# Mutating a minibinder against a UbiE/COQ5 methyltransferase family protein

Target, a UbiE/COQ5 methyltransferase family protein: MDKIKSSPYYLPNPNGQIKSASPPSSAIVFDINQAMLDEGKKRAIKLGYSDSTDPSIDWVQGNSEHLPFQSDTFNCYTISFGIRNVTNIDAALAEAHRVLKKGGRFMCLEFSHIPNPLLSYAYDTYSFNVIPVMGQLIAGDRDSYQYLVESIRKFPKQEEFAEKIRKAGFKQVTYKNLTFGVCAIHSGWKL

Starting minibinder: MKRSRSERLEELFEEAERYMESKAEELFLLLSKAAIKPGDSEESKELIEKITEIASPGFEYLMPF

Predicted structure:
């Protein structure tokens, strides 16, 4: 008989779809784009990971502002190059905090800002003026690359984003600049 | 070798951080190569595509332990 509805990791789904993960070695891969999940699943299967392996992987489509998971469920929540595209960052951070257990850790890798003004000027000039023009000339898709650049520019600076993470309830919030601030890893703990 | 729950969590956090650092290093290498290449070569097209792929939204990973 179908026991999917009683999974300890999922809230009841009003549309009737529920996915489960095998503890203790399970991981959940979550994204709003089903096509990206389908491609990622194909790559994972080639590497020997499926929903029946140890560790098992569940692939779940959804919106990070309304995670379909129970509170206090996960030990680790990571997101790479995704948070800048979330409409309501504060809602997504609140959900990340809600689904983590005490002692759980949130880690976020995202494009950030170079604090050195000379390096920032050089990097911004090349990345935001030269590369998009080349993308237009070569691929004919300047609008997609321009959208990427704009989302990076709108994203909060390192300390501003750290404050958003603190406001969501995370403690011991830190960040580490990578490549002079081109990217940063932010970390926060649910204590 | 068996490890305590606390040791497994620490390994998980360290692996996640290493994965993120490795992803950022790959991006930086691609940006560096794009900075020194002629703009209309086949290699430039491949570099721009790879940069765009890495810069596309990544997955969220949630781990119960």

All structures here were predicted, and every effect on binding was computed from them rather than measured.

Candidate 1 carried arginine in place of Lys45, in the binder's second helix, and was expected to leave affinity essentially unchanged. The lysine had only grazed target Ile138, and the arginine found no lasting partner. The starting design remained the parent.

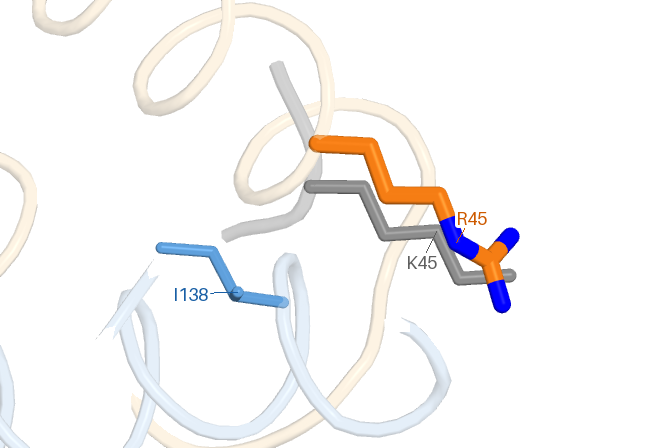
Arginine in place of Lys45 near target Ile138, with the old side chain gray, the new one orange and target residues blue. Throughout, dashed lines are the polar contacts of just the one model drawn; the discussion ignores those that don't recur across predictions.

Candidate 2, with leucine in place of Met20 in the first helix, was expected to enhance affinity greatly. Leucine kept methionine's contacts with target Met107, Leu109 and Ile185 while giving up Thr78 and Cys108. A branched, less flexible side chain may have fitted this hydrophobic patch better. Nearby, binder Glu17 gained salt bridges to target Arg105 and Lys176. This became the parent.

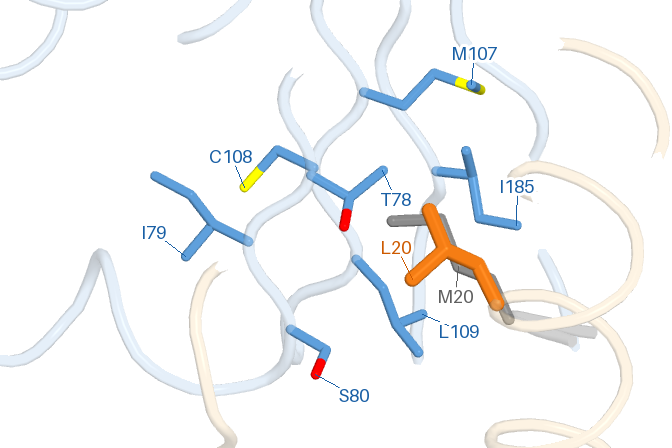
Leucine in place of Met20, with target Thr78, Met107, Leu109 and Ile185.

Candidate 3 combined glutamine in place of Lys23, serine in place of Pro57, phenylalanine in place of Met63 and lysine in place of Pro64. It was expected to be a stronger binder and became the parent. In the loop before the binder's strand, Ser57 hydrogen-bonded to target Asp31 and touched Met36, where proline had made only glancing contacts. In the strand, Phe63 traded target Ala27 and Cys76 for Ser25 and Pro55. Lys64, which has the backbone NH that proline lacks, paired with the backbone of target Ser26. Gln23 lost the lysine's hydrogen bond to target Ser80. This candidate alone could not apportion the credit.

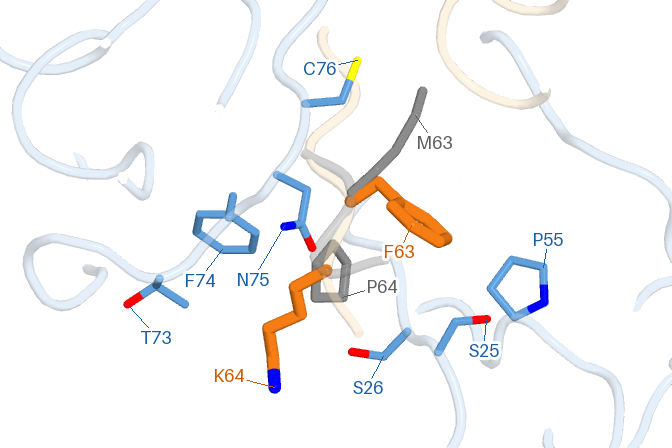
Phenylalanine in place of Met63 and lysine in place of Pro64, with target Ser25, Ser26, Pro55 and Phe74.

Candidate 4 had methionine in place of Leu31, in the first helix, and was computed to be neutral. Methionine lay against target Tyr123 and Tyr126, where leucine had only brushed Tyr126. The added contact brought no evident benefit, and the parent was kept.

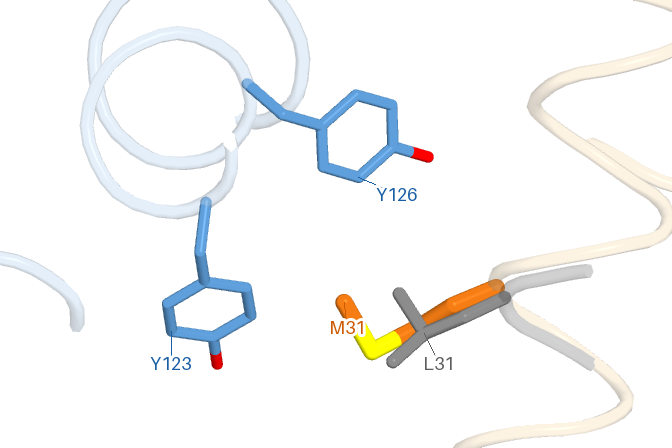
Methionine in place of Leu31, with target Tyr123 and Tyr126.

Candidate 5 introduced aspartate in place of Glu15, leucine in place of Ala16, glutamate in place of Lys45 and alanine in place of Phe63. The set was expected to reduce affinity sharply. Binder positions 15 and 16 both left target Tyr10 for other partners, and binder Tyr19 lost its hydrogen bonds to the backbone of target Ser7 and Tyr9. Ala63 kept the strand pairing but lost target Ser25 and Pro55, while Glu45 still touched target Ile138. Either set of losses could have mattered.

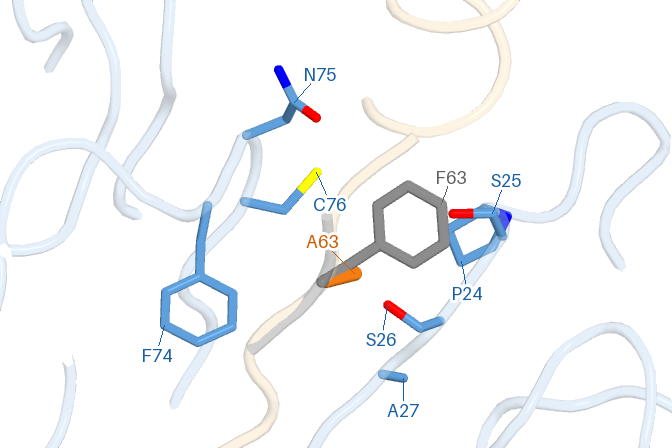
Alanine in place of Phe63, with target Pro24, Ser25, Asn75 and Cys76.

Candidate 6, with asparagine in place of Glu21, phenylalanine in place of Leu31, arginine in place of Tyr61 and valine in place of Phe65, was computed to be unfavorable. Asn21 made only a hydrogen bond to target Lys176, where glutamate had formed a salt bridge. Arg61 lost the tyrosine's packing against target Tyr10, Pro12 and Ala27. Phe31 reached target Tyr123 and Tyr126, and Val65 hydrogen-bonded to target Ser25 through its backbone, but these gains evidently did not compensate.

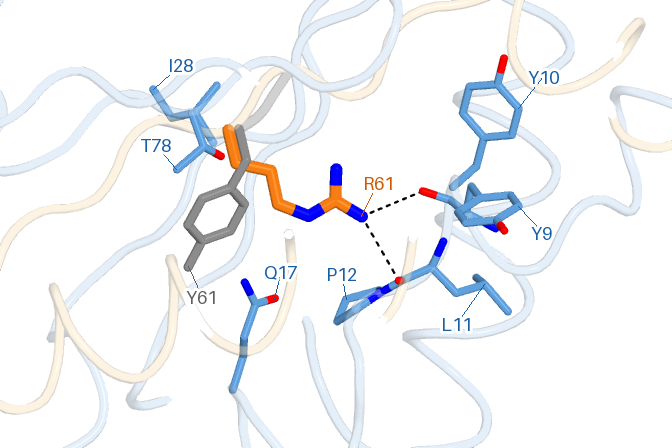
Arginine in place of Tyr61, with target Tyr9, Tyr10, Pro12 and Thr78.

Candidate 7 brought isoleucine in place of Leu9, aspartate in place of Glu17, arginine in place of Leu27 and histidine in place of Leu62. It was expected to be a far weaker binder. No reliable complex was predicted, so its contacts could not be read. In the parent, Leu27 had rested against target Phe81 and Phe111, and Leu62 against target Ile28, Phe69, Phe74 and Tyr77. Charged or polar groups would plausibly suit neither site.

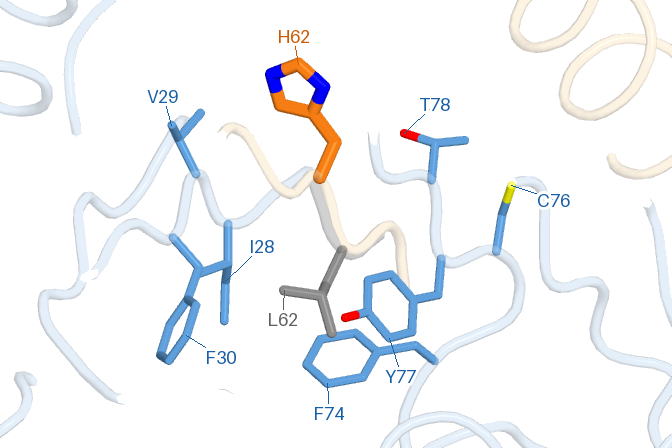
Histidine in place of Leu62, with target Ile28, Phe30, Phe74 and Tyr77.

Candidate 8 had only lysine in place of Tyr61, and was expected to hurt binding. Backbone pairing with target Thr78 survived, but the contacts with target Tyr10, Pro12 and Ala27 disappeared. As with arginine, a flexible charged chain seemed a poor substitute for a flat ring.

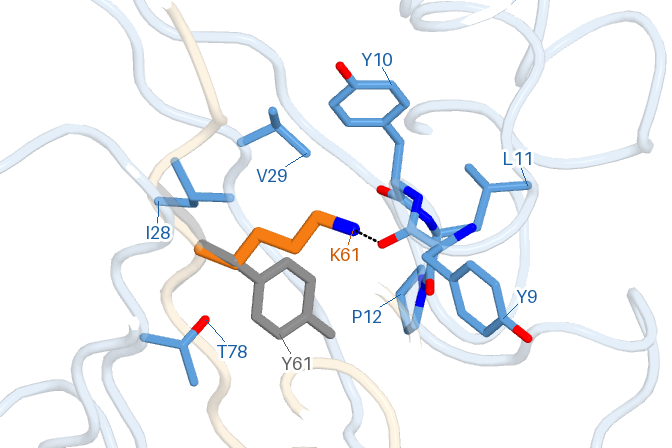
Lysine in place of Tyr61, with target Tyr10, Pro12 and Thr78.

Candidate 9 placed leucine in place of Ser56, at the end of the second helix, and was expected to reduce affinity. The backbone hydrogen bond to target Asn33 vanished, and leucine only skimmed target Arg84 and Leu148. Its bulk may have displaced the backbone without finding a pocket in return.

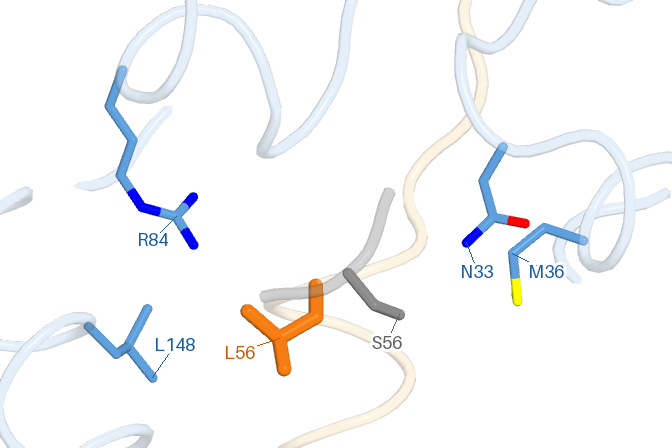
Leucine in place of Ser56, with target Asn33, Arg84 and Leu148.

Candidate 10, with alanine in place of Leu62, was computed to be highly unfavorable. The backbone still paired with target Ile28, but of the pocket formed by target Ile28, Phe69, Phe74 and Tyr77, the methyl group reached only Phe74. This single mutation suggested that strand pairing needed the support of a well-fitted hydrophobic side chain.

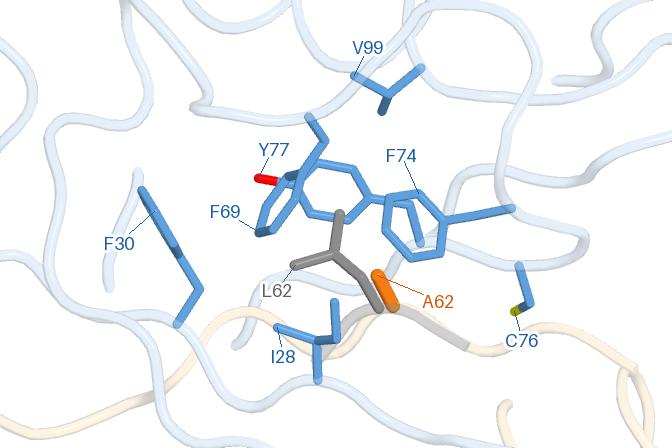
Alanine in place of Leu62, with target Ile28, Phe69, Phe74 and Tyr77.

Candidate 11 combined aspartate in place of Leu20, alanine in place of Glu21, serine in place of Leu62 and histidine in place of Phe65. These were expected to hurt binding badly, and the prediction gave no trustworthy placement of the binder. Two hydrophobic anchors had turned polar and Glu21's salt bridge to target Lys176 was no longer possible, though no single cause could be isolated.

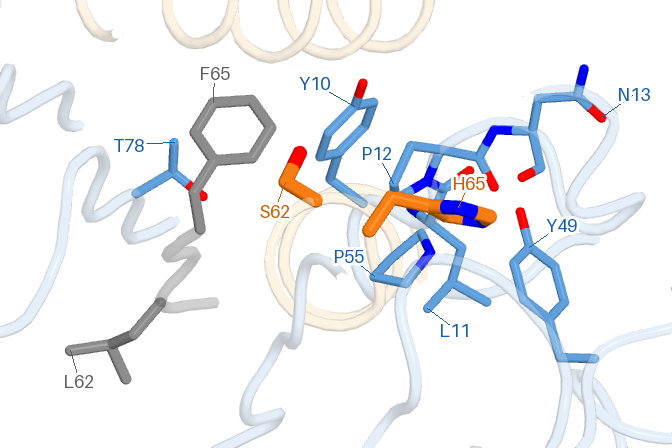
Serine in place of Leu62 and histidine in place of Phe65, laid onto the parent's pose, with target Tyr10, Pro12, Pro55 and Thr78.

Candidate 12 carried glycine in place of Tyr19, lysine in place of Leu31, alanine in place of Leu47 and valine in place of Ile48. It was expected to be a weaker binder. Glycine gave up the tyrosine's hydrogen bonds to the backbone of target Ser7, Pro8 and Tyr9, and the shorter Val48 no longer reached target Tyr145. Lys31 gained a hydrogen bond to target Tyr123, while Ala47 lost only marginal contacts. The binder also moved, further blurring each mutation's share.

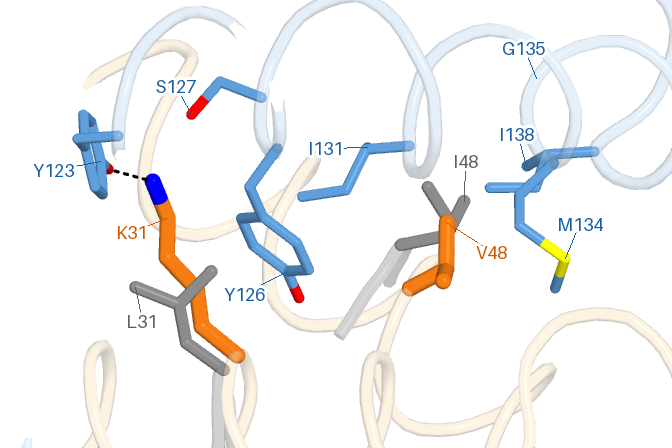
Valine in place of Ile48 and lysine in place of Leu31, with target Tyr123, Tyr126, Met134 and Ile138.

Candidate 13 had glutamine in place of Leu20, aspartate in place of Glu21, alanine in place of Gly39 and methionine in place of Leu62. It was expected to reduce affinity greatly. The local contacts did not explain this: Gln20 added hydrogen bonds, Asp21 kept the salt bridge, Ala39 remained peripheral, and Met62 additionally reached target Phe30 and Leu67. However, the binder sat differently and its first helix lost contacts with target Tyr10. Burying an amide in the hydrophobic patch may also have been costly.

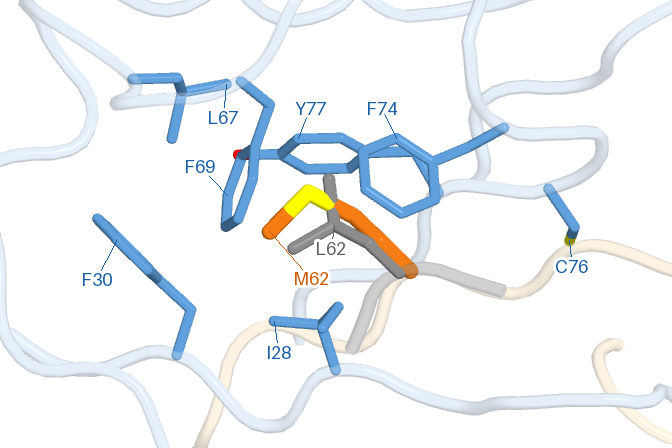
Methionine in place of Leu62, with target Ile28, Phe30, Leu67, Phe69, Phe74 and Tyr77.

Candidate 14 restored proline in place of Ser57, a reversal computed to be unfavorable. The hydrogen bond to target Asp31 and the contact with target Met36 were lost, and the binder changed position. Proline can donate no hydrogen bond and constrains the loop, so serine had probably contributed to the gain in candidate 3.

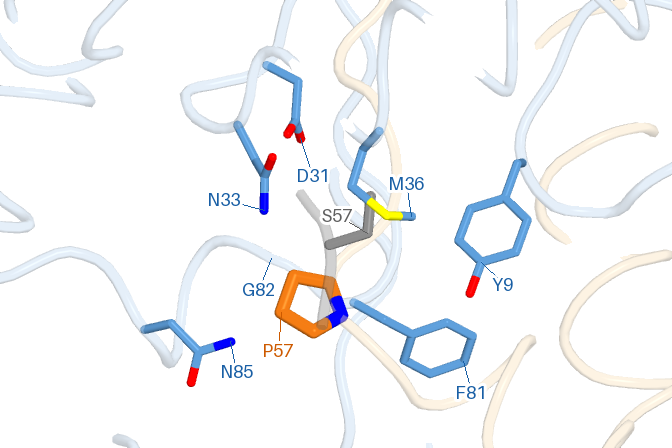
Proline in place of Ser57, with target Asp31, Met36, Phe81 and Asn85.

Candidate 15, with asparagine in place of Leu12, leucine in place of Lys45, arginine in place of Phe59 and alanine in place of Lys64, was expected to be a much weaker binder. Arg59 formed a salt bridge with target Asp31 but abandoned the ring's contacts with target Pro8, Tyr9 and Met36. Asn12 lost target Tyr10, Leu45 lost Ile138, and Ala64 lost Thr73 and Phe74. With the binder also displaced, the new charge pair apparently could not offset so much lost packing.

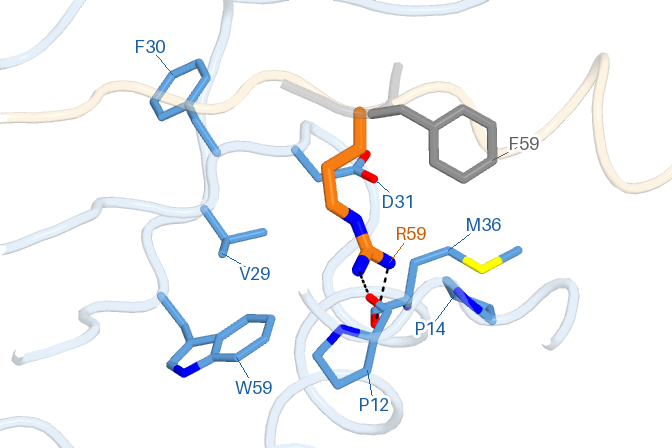
Arginine in place of Phe59, with target Val29, Asp31 and Met36.

Candidate 16 carried glutamine in place of Phe59 alone, and was expected to hurt binding. This loop residue still touched target Pro8 and paired with the backbone of target Ser80, but lost target Tyr9, Met36 and the hydrogen bond to Asp31. Both polar replacements thus pointed to a preference for a large hydrophobic ring.

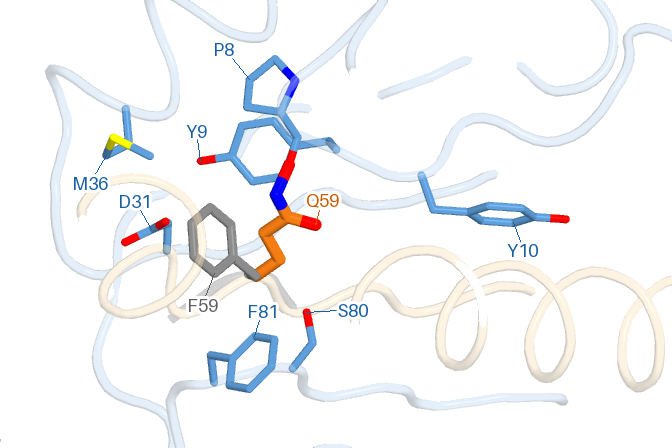
Glutamine in place of Phe59, with target Pro8, Tyr9, Asp31, Met36 and Ser80.

The best design was candidate 3, which retained Leu20 from candidate 2 and was predicted to bind far better than the start: MKRSRSERLEELFEEAERYLESQAEELFLLLSKAAIKPGDSEESKELIEKITEIASSGFEYLFKF

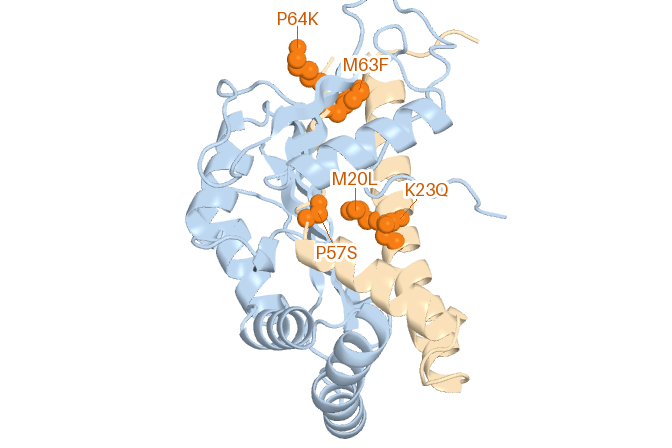
The final complex, with the target pale blue, the binder pale orange and side chains that differ from the start as orange spheres.

The predictions favored a binder strand paired with the target's backbone and anchored by fitted side chains: an aromatic ring at binder position 59 against target Tyr9 and Met36, tyrosine at 61 against target Tyr10 and Pro12, and leucine at 62 among target Ile28, Phe69, Phe74 and Tyr77. Just before the strand, they favored serine at 56 and 57, near target Asn33 and Asp31. In the first helix, they favored leucine at 20 against target Met107, Leu109 and Ile185.

Support for binder Glu17, Tyr19, Glu21, Leu27, Ile48, Phe63 and Lys64 was less direct, coming only from combined mutations, and positions 31 and 45 tolerated conservative changes. The predictions argued against shrinking the hydrophobic anchors or making them polar, against leucine at 56 or proline at 57, and against assuming that extra contacts mean a better fit.